Client: The target is p53 and DNA damage-regulated protein 1 from Plakobranchidae, possibly just one domain of it: MENHQKISSILYEVKLKESQIRSVKNDISRLKDEVENLKLEEMWCYDPTGKRIVPTAEEQAAEISQNLAEYPHLVEDTVKALLQKKLDLQNDLDELRQKSSEIDPFS

The starting binder is a nanobody: QVQLQESGGGLVQAGGSLRLSCAASGSTSTIFLMGWYRQAPGKQREFVAISLPSSEAYAGSVKGRFTISRDNAKNTVYLQMNSLEPEDTAVYYCNVRQDRRPYWGQGTQVTVSA

This is the structural model for those sequences.
């Protein structure tokens, strides 16, 4: 009975770690997409004739250019931290799976 | 147009705690990205913590001591800072991202004395 409860607890933790890993992967992907979208927004500050959309386009372009100078670095820091979190979660998951495999369910 | 108001900074002794708050106004929807950066005198601004809808992440130097949380109904992000050390002394900036544009707060001073 005690070993059955240990196995059930470990399996619950495994499911949590798997869900957390998926969430981290999804958030990394969205952050990278946001940087790509910011580059596209800078490119699209001009109408088809190449004229700026004034006056809001000039203010928007300056804001986007400042963001492009800053935001990829912010995203890089965040992605680095999330990749480390993912590695830690994967290590935790591997340890949990090993613990589960070592428990005799029939004791 | 998003406007940010930080609060909670101050002077604290080493080993102490502070809780920073940053309220975002001017948005009708839940803000996707909310986070904290800091800048010490003579140093570059550095990442501290970020809150995303399903995850959060921390700089290695604050992991285990700082906790980020958010209240989506109020568009407010918090930074609970425990076990503060003198090297945590900096101006702390709130950052949010709305409509793919970042917005920054004016900063709040945190000073940790030995």

Where does it sit?

Consultant: On a helical surface, where the target's Tyr71, Leu74, Thr78, Ala81 and Leu82 form a largely nonpolar strip among charged residues such as Asp27, Glu41, Glu70 and Lys85. Numbering is sequential along each chain, not by an antibody scheme. Every structure and outcome here is predicted, and none is measured.

Client: How would you classify L52R, in the binder's CDR2?

Consultant: As affinity-reducing in the prediction. Leu52 rests against the target's Asp27 and Leu31, while the arginine variant has no reliable placement. A long, charged side chain probably suits this partly nonpolar spot poorly, even with an acid nearby.

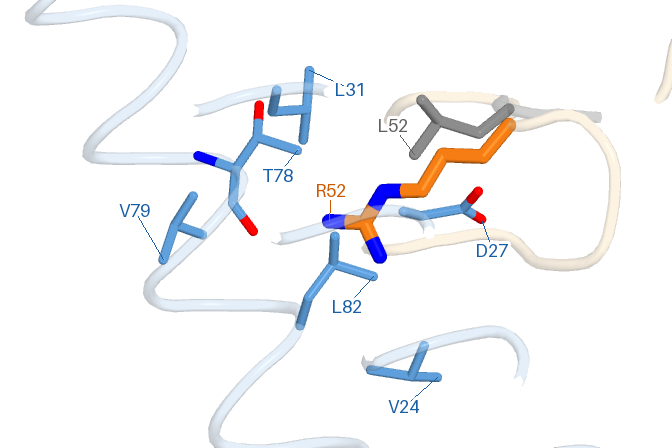
L52R laid onto the parent's pose near the target's Asp27, Leu31 and Leu82, with the old side chain gray, the new one orange and target residues blue. Dashes in these pictures mark polar contacts in a single prediction; the text follows the consensus of the predictions, so the two can differ.

Client: Is I50Y with E56W, both in CDR2, worse at binding than the parent sequence?

Consultant: Yes, it is predicted to be worse. Ile50 lies against the target's Thr78, and Glu56 holds its Lys85 by a salt bridge and a backbone hydrogen bond. The variant finds no dependable pose. Aromatic bulk or the lost charge could be responsible, and the mutations cannot be separated.

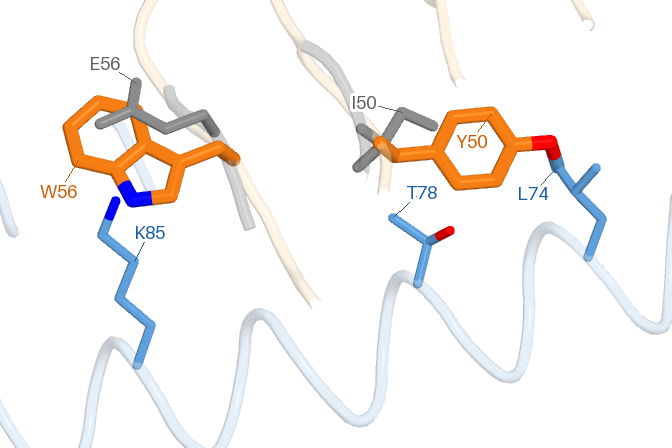
I50Y and E56W with the target's Leu74, Thr78 and Lys85.

Client: Briefly, R97D with R100N in CDR3, and binding?

Consultant: The pair is expected to impair it. Arg97 touches the target's Tyr71, while Arg100 meets its Asn37 and pairs with Glu41. The variant's placement is uncertain. Removing positive charge and adding an acid may be unfavorable near the target's glutamates.

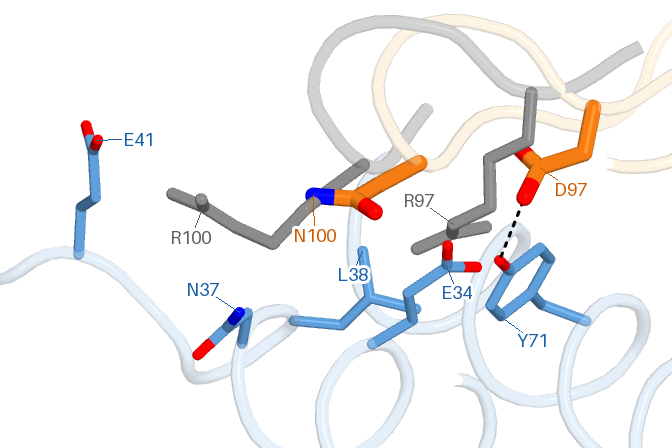
R97D and R100N with the target's Glu34, Asn37, Glu41 and Tyr71.

Client: Which class does S55R, in CDR2, fall into?

Consultant: Affinity-reducing, as modelled. Ser55 sits against the target's Asp27 and hydrogen-bonds to it, including through the backbone. Arginine could in principle pair with that acid, but no convincing pose emerges, which suggests too little room.

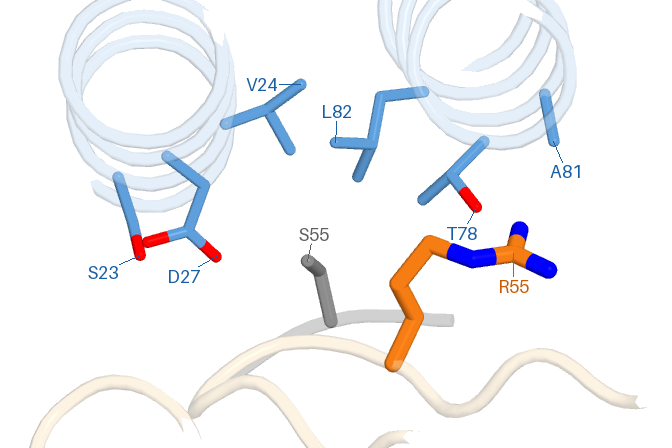
S55R with the target's Val24, Asp27 and Leu82.

Client: Does S55K with R97N bind worse than the parent sequence?

Consultant: Yes, according to the prediction. The mutations replace the serine bonded to the target's Asp27 and the arginine against its Tyr71, and the complex becomes uncertain. That fits a dislike of long side chains at binder position 55, although R97N may contribute.

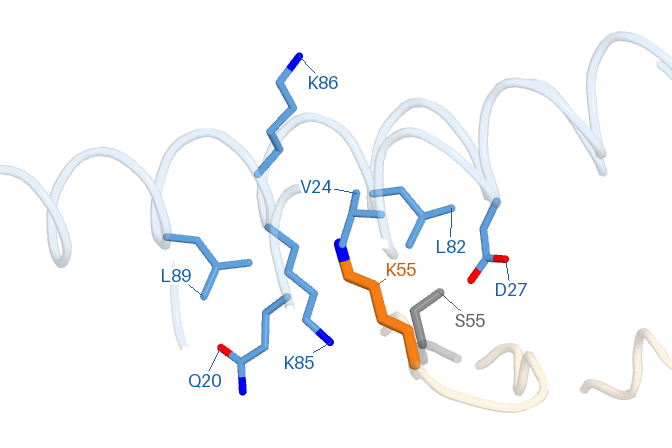
S55K laid onto the parent's pose near the target's Asp27, Leu82 and Lys85.

Client: What does R97Y alone do to binding?

Consultant: It has essentially no predicted effect. Tyr97 keeps the contact with the target's Tyr71 and also reaches Leu74. The arginine appears dispensable, but the extra contact brings no clear gain.

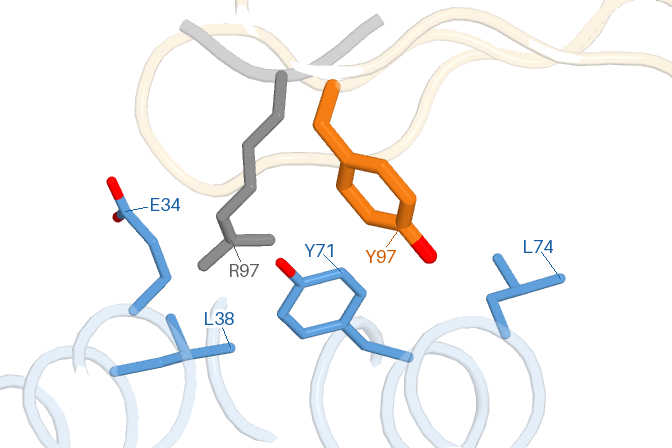
R97Y with the target's Tyr71 and Leu74.

Client: How do you classify A57P, in CDR2?

Consultant: It is computed to be affinity-reducing. Ala57 fits against the target's Ala81 and Leu82, and the proline variant does not settle into a trustworthy pose. Proline restricts the backbone and removes its amide hydrogen, so it may distort this stretch.

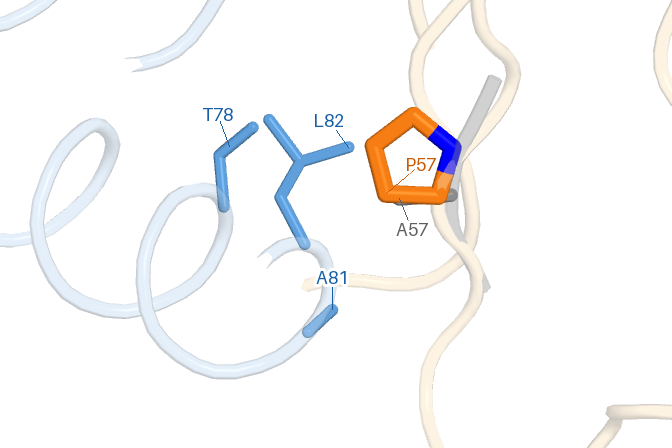
A57P laid onto the parent's pose near the target's Thr78, Ala81 and Leu82.

Client: Is Y58L, next door, worse than the parent sequence?

Consultant: No, it is predicted to be equivalent. Tyrosine and leucine both only graze the target's Ala81, so this position probably contributes little.

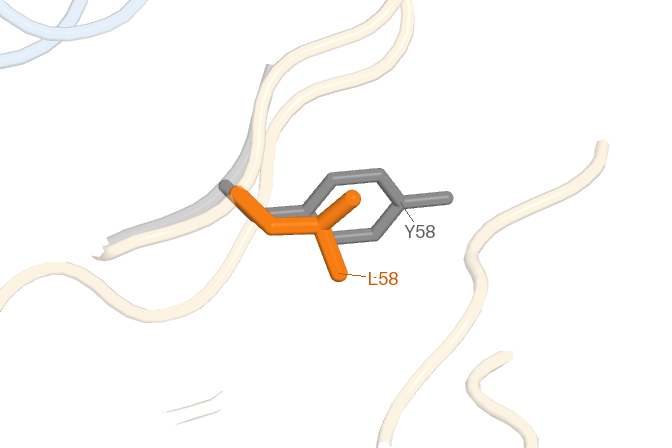
Y58L, with no target residue close enough to be drawn.

Client: In short, F32K in CDR1, and binding?

Consultant: It impairs it in the model. Phe32 leans on the target's Arg30 and Glu34, and with lysine the pose is unreliable. Losing the ring's contacts may matter in this parent sequence, but the cause is unclear.

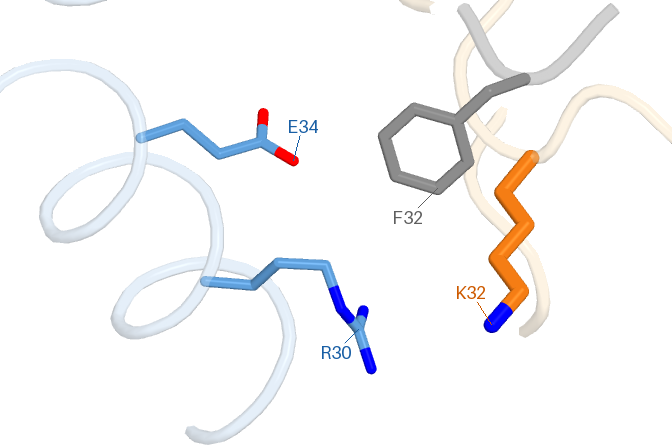
F32K with the target's Arg30 and Glu34.

Client: Where would you put R100I with P102R, in CDR3?

Consultant: Among the mutations predicted to reduce affinity. Arg100 contacts the target's Asn37 and Glu41, and Pro102 its Asn67, whereas the variant has no well-defined placement. Isoleucine cannot form the salt bridge, and replacing proline may loosen the loop. Either could matter.

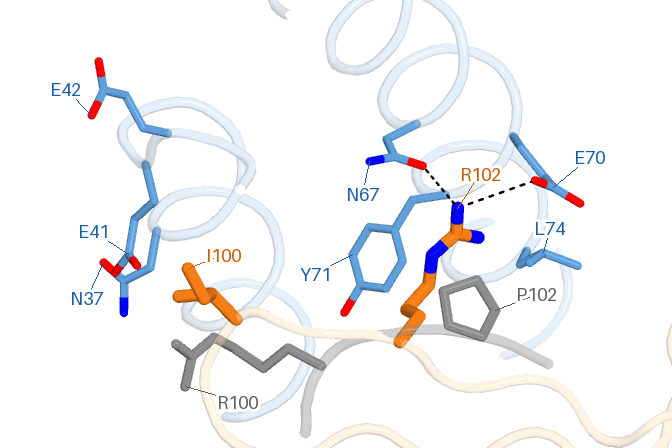
R100I and P102R with the target's Asn37, Glu41, Asn67 and Glu70.

Client: Is R97M worse at binding than the parent sequence?

Consultant: No, it is predicted to be better, and it is carried forward. Met97 keeps the target's Tyr71 and adds Leu74, although the binder's Phe32 loses touch with Glu34. Tyrosine reaches the same residues without a gain, so methionine's flexible, nonpolar chain may simply fit them more comfortably.

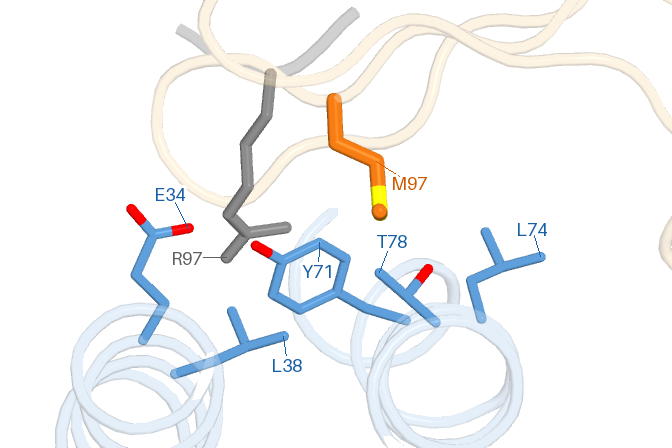
R97M with the target's Leu38, Tyr71 and Leu74.

Client: And the effect of F32R on binding?

Consultant: A large predicted improvement, so it joins R97M in the parent sequence. Phe32 at this point touches the target's Arg30 and Leu31, yet Arg32 makes no consistent contact. Elsewhere the binder's Tyr37 gains Asp77, Arg101 gains Asn67, Pro102 moves from Asn67 to Glu70, and Arg100 leaves Asn37.

The binder may be settling differently, but these contacts do not explain the size of the gain. Positive charge alone is a doubtful explanation, since lysine fares worse in the earlier parent sequence.

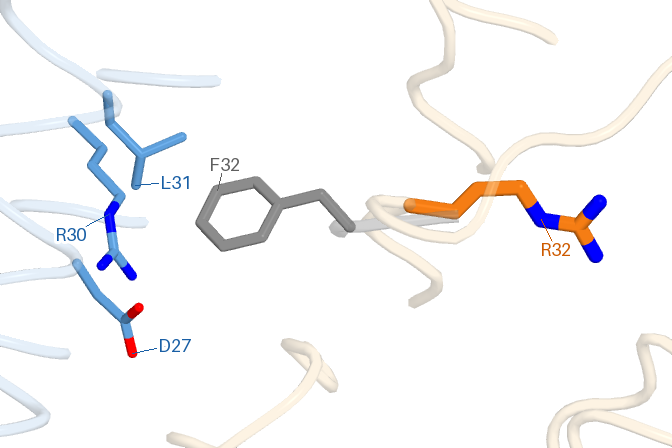
F32R with the target's Asp27, Arg30 and Leu31.

Client: What class is R101N, in CDR3?

Consultant: Neutral, by prediction. Arg101 forms a salt bridge with the target's Glu63 and lies along Asn67, while Asn101 merely brushes Asn67. The bridge seems to add little, as is common for charge pairs exposed to water.

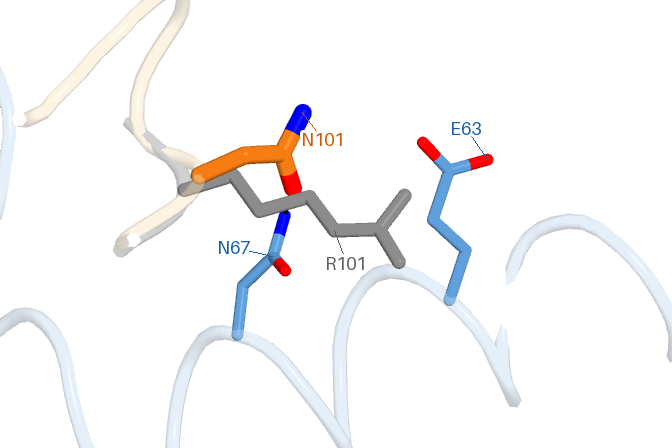
R101N with the target's Glu63 and Asn67.

Client: Does L52Q come out worse than the parent sequence?

Consultant: Yes, its modelled binding is worse. Leu52 now spans the target's Asp27 and Leu82, and glutamine keeps only Asp27. The binder's Ser54 gains a hydrogen bond to Asp27, but that apparently does not repay the lost nonpolar contact.

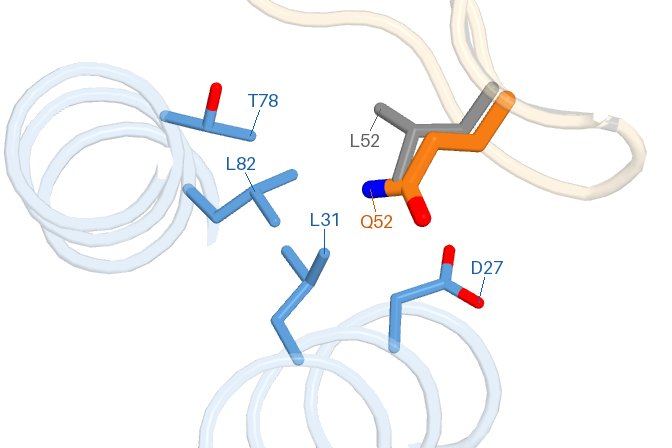
L52Q with the target's Asp27, Leu31 and Leu82.

Client: Briefly, S54K in CDR2, and binding?

Consultant: No real effect is expected. Ser54 only skims the target's Ser23 and Asp27, and lysine skims just Ser23. It forms no salt bridge with Asp27, so its charge seems to go unused.

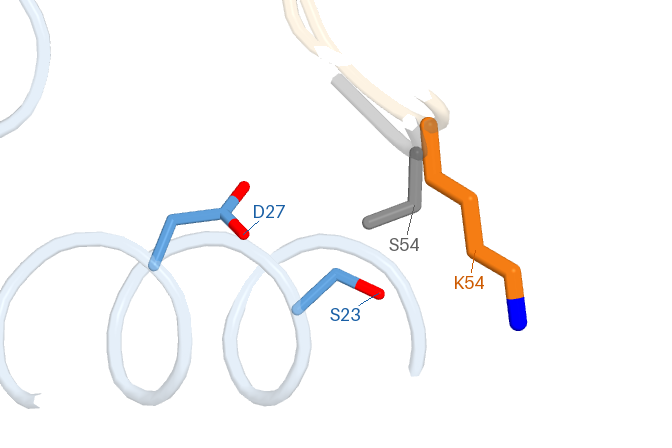
S54K with the target's Ser23 and Asp27.

Client: How would you classify R100Q?

Consultant: As neutral in the prediction. Arg100 lies against the target's Glu34 and Tyr71 and pairs with Glu41. Glutamine gives up both acids but touches Leu38 and Tyr71, while the binder's Arg32 comes against Arg30. The new contacts may offset the lost ones, so this salt bridge looks replaceable too.

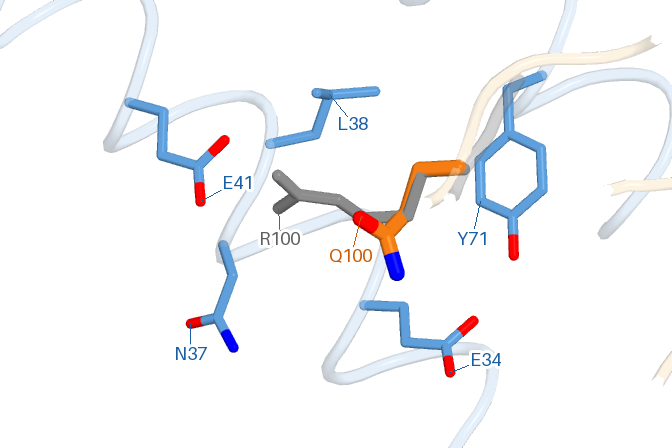
R100Q with the target's Glu34, Leu38, Glu41 and Tyr71.

Client: Is T28S in CDR1, together with S55G, worse than the parent sequence?

Consultant: No, this step is predicted to be better, and both mutations are kept. Neither residue at binder position 28 makes a lasting target contact. Gly55 gives up serine's hydrogen bond to the target's Asp27 and only brushes Lys85.

Nearby, the binder's Pro53 gains Asp27 and Ser54 gains Ser23 and Val24, while Glu56 loses its salt bridge to Lys85 and Ala57 leaves Leu82. Glycine may let the loop lie closer to the helix, though T28S cannot be ruled out as a contributor.

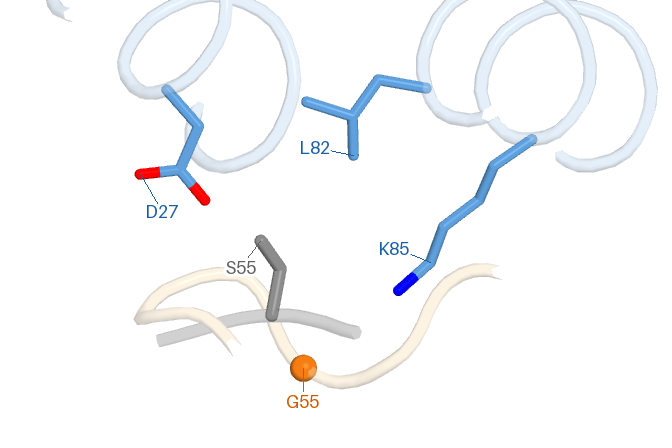
S55G with the target's Asp27, Leu82 and Lys85.

Client: What does L52F do to binding?

Consultant: It impairs it greatly in the prediction. Phenylalanine keeps the target's Leu82 but trades Asp27 for Val24. The binder's Pro53 loses Asp27, and Ser54 loses Val24 and its backbone hydrogen bond to Asp27. The ring probably pushes the loop away, and a new salt bridge from the binder's Arg32 to Asp27 does not compensate.

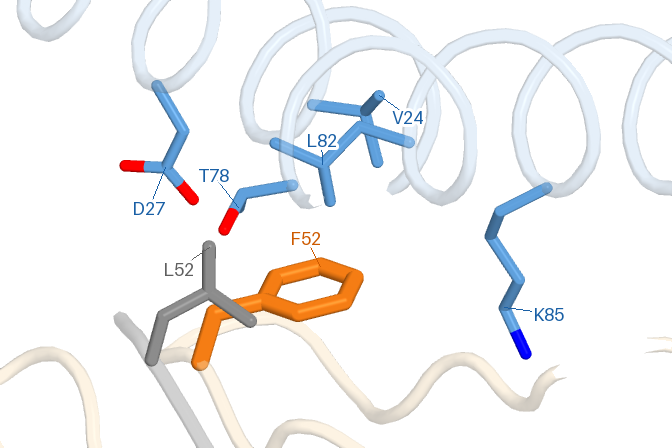
L52F with the target's Val24, Asp27 and Leu82.

Client: Which design is best overall?

Consultant: The one carrying T28S, F32R, S55G and R97M, with a confidently modelled interface and far better predicted binding than the start: QVQLQESGGGLVQAGGSLRLSCAASGSSSTIRLMGWYRQAPGKQREFVAISLPSGEAYAGSVKGRFTISRDNAKNTVYLQMNSLEPEDTAVYYCNVMQDRRPYWGQGTQVTVSA

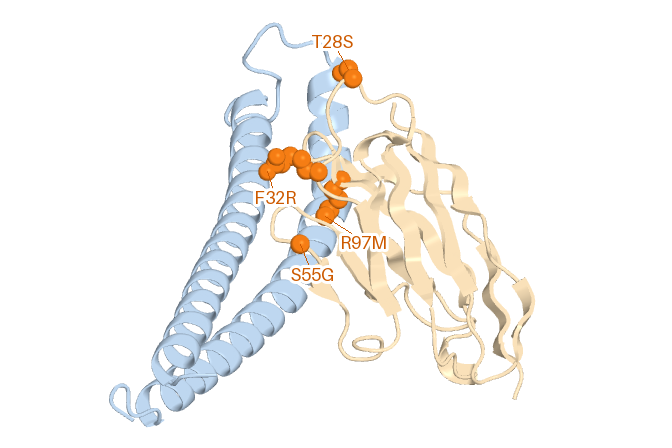
The final complex, with the target pale blue, the binder pale orange and side chains that differ from the start as orange spheres.

Client: So what does this target want from a binder?

Consultant: The predictions favor a closely fitted cover for its nonpolar strip. The binder's Met97 lies on Tyr71 and Leu74, Ile50 on Thr78, Ala57 on Ala81 and Leu52 on Leu82. Position 97 does best with a flexible nonpolar chain, and position 52 with leucine rather than a charged, polar or aromatic replacement.

They also favor a compact CDR2 with glycine at 55, where Pro53 and Ser54 meet the target's Asp27 and Ser54 and Glu56 make backbone hydrogen bonds to its Lys85. Arginine is favored at binder position 32, for unclear reasons, since it sits near the like charge of the target's Arg30.

The framework adds contacts whose importance is untested: Tyr37 and Phe47 meet the target's Asp77, Arg45 and Trp104 its Glu70, and Lys63 its Asp88. Binder positions 58, 100 and 101 each tolerate a single substitution, as does 54 before the loop shifts. The predictions argue against long basic side chains at 55, proline at 57, lysine at 32, and giving up a snug fit for the sake of a salt bridge.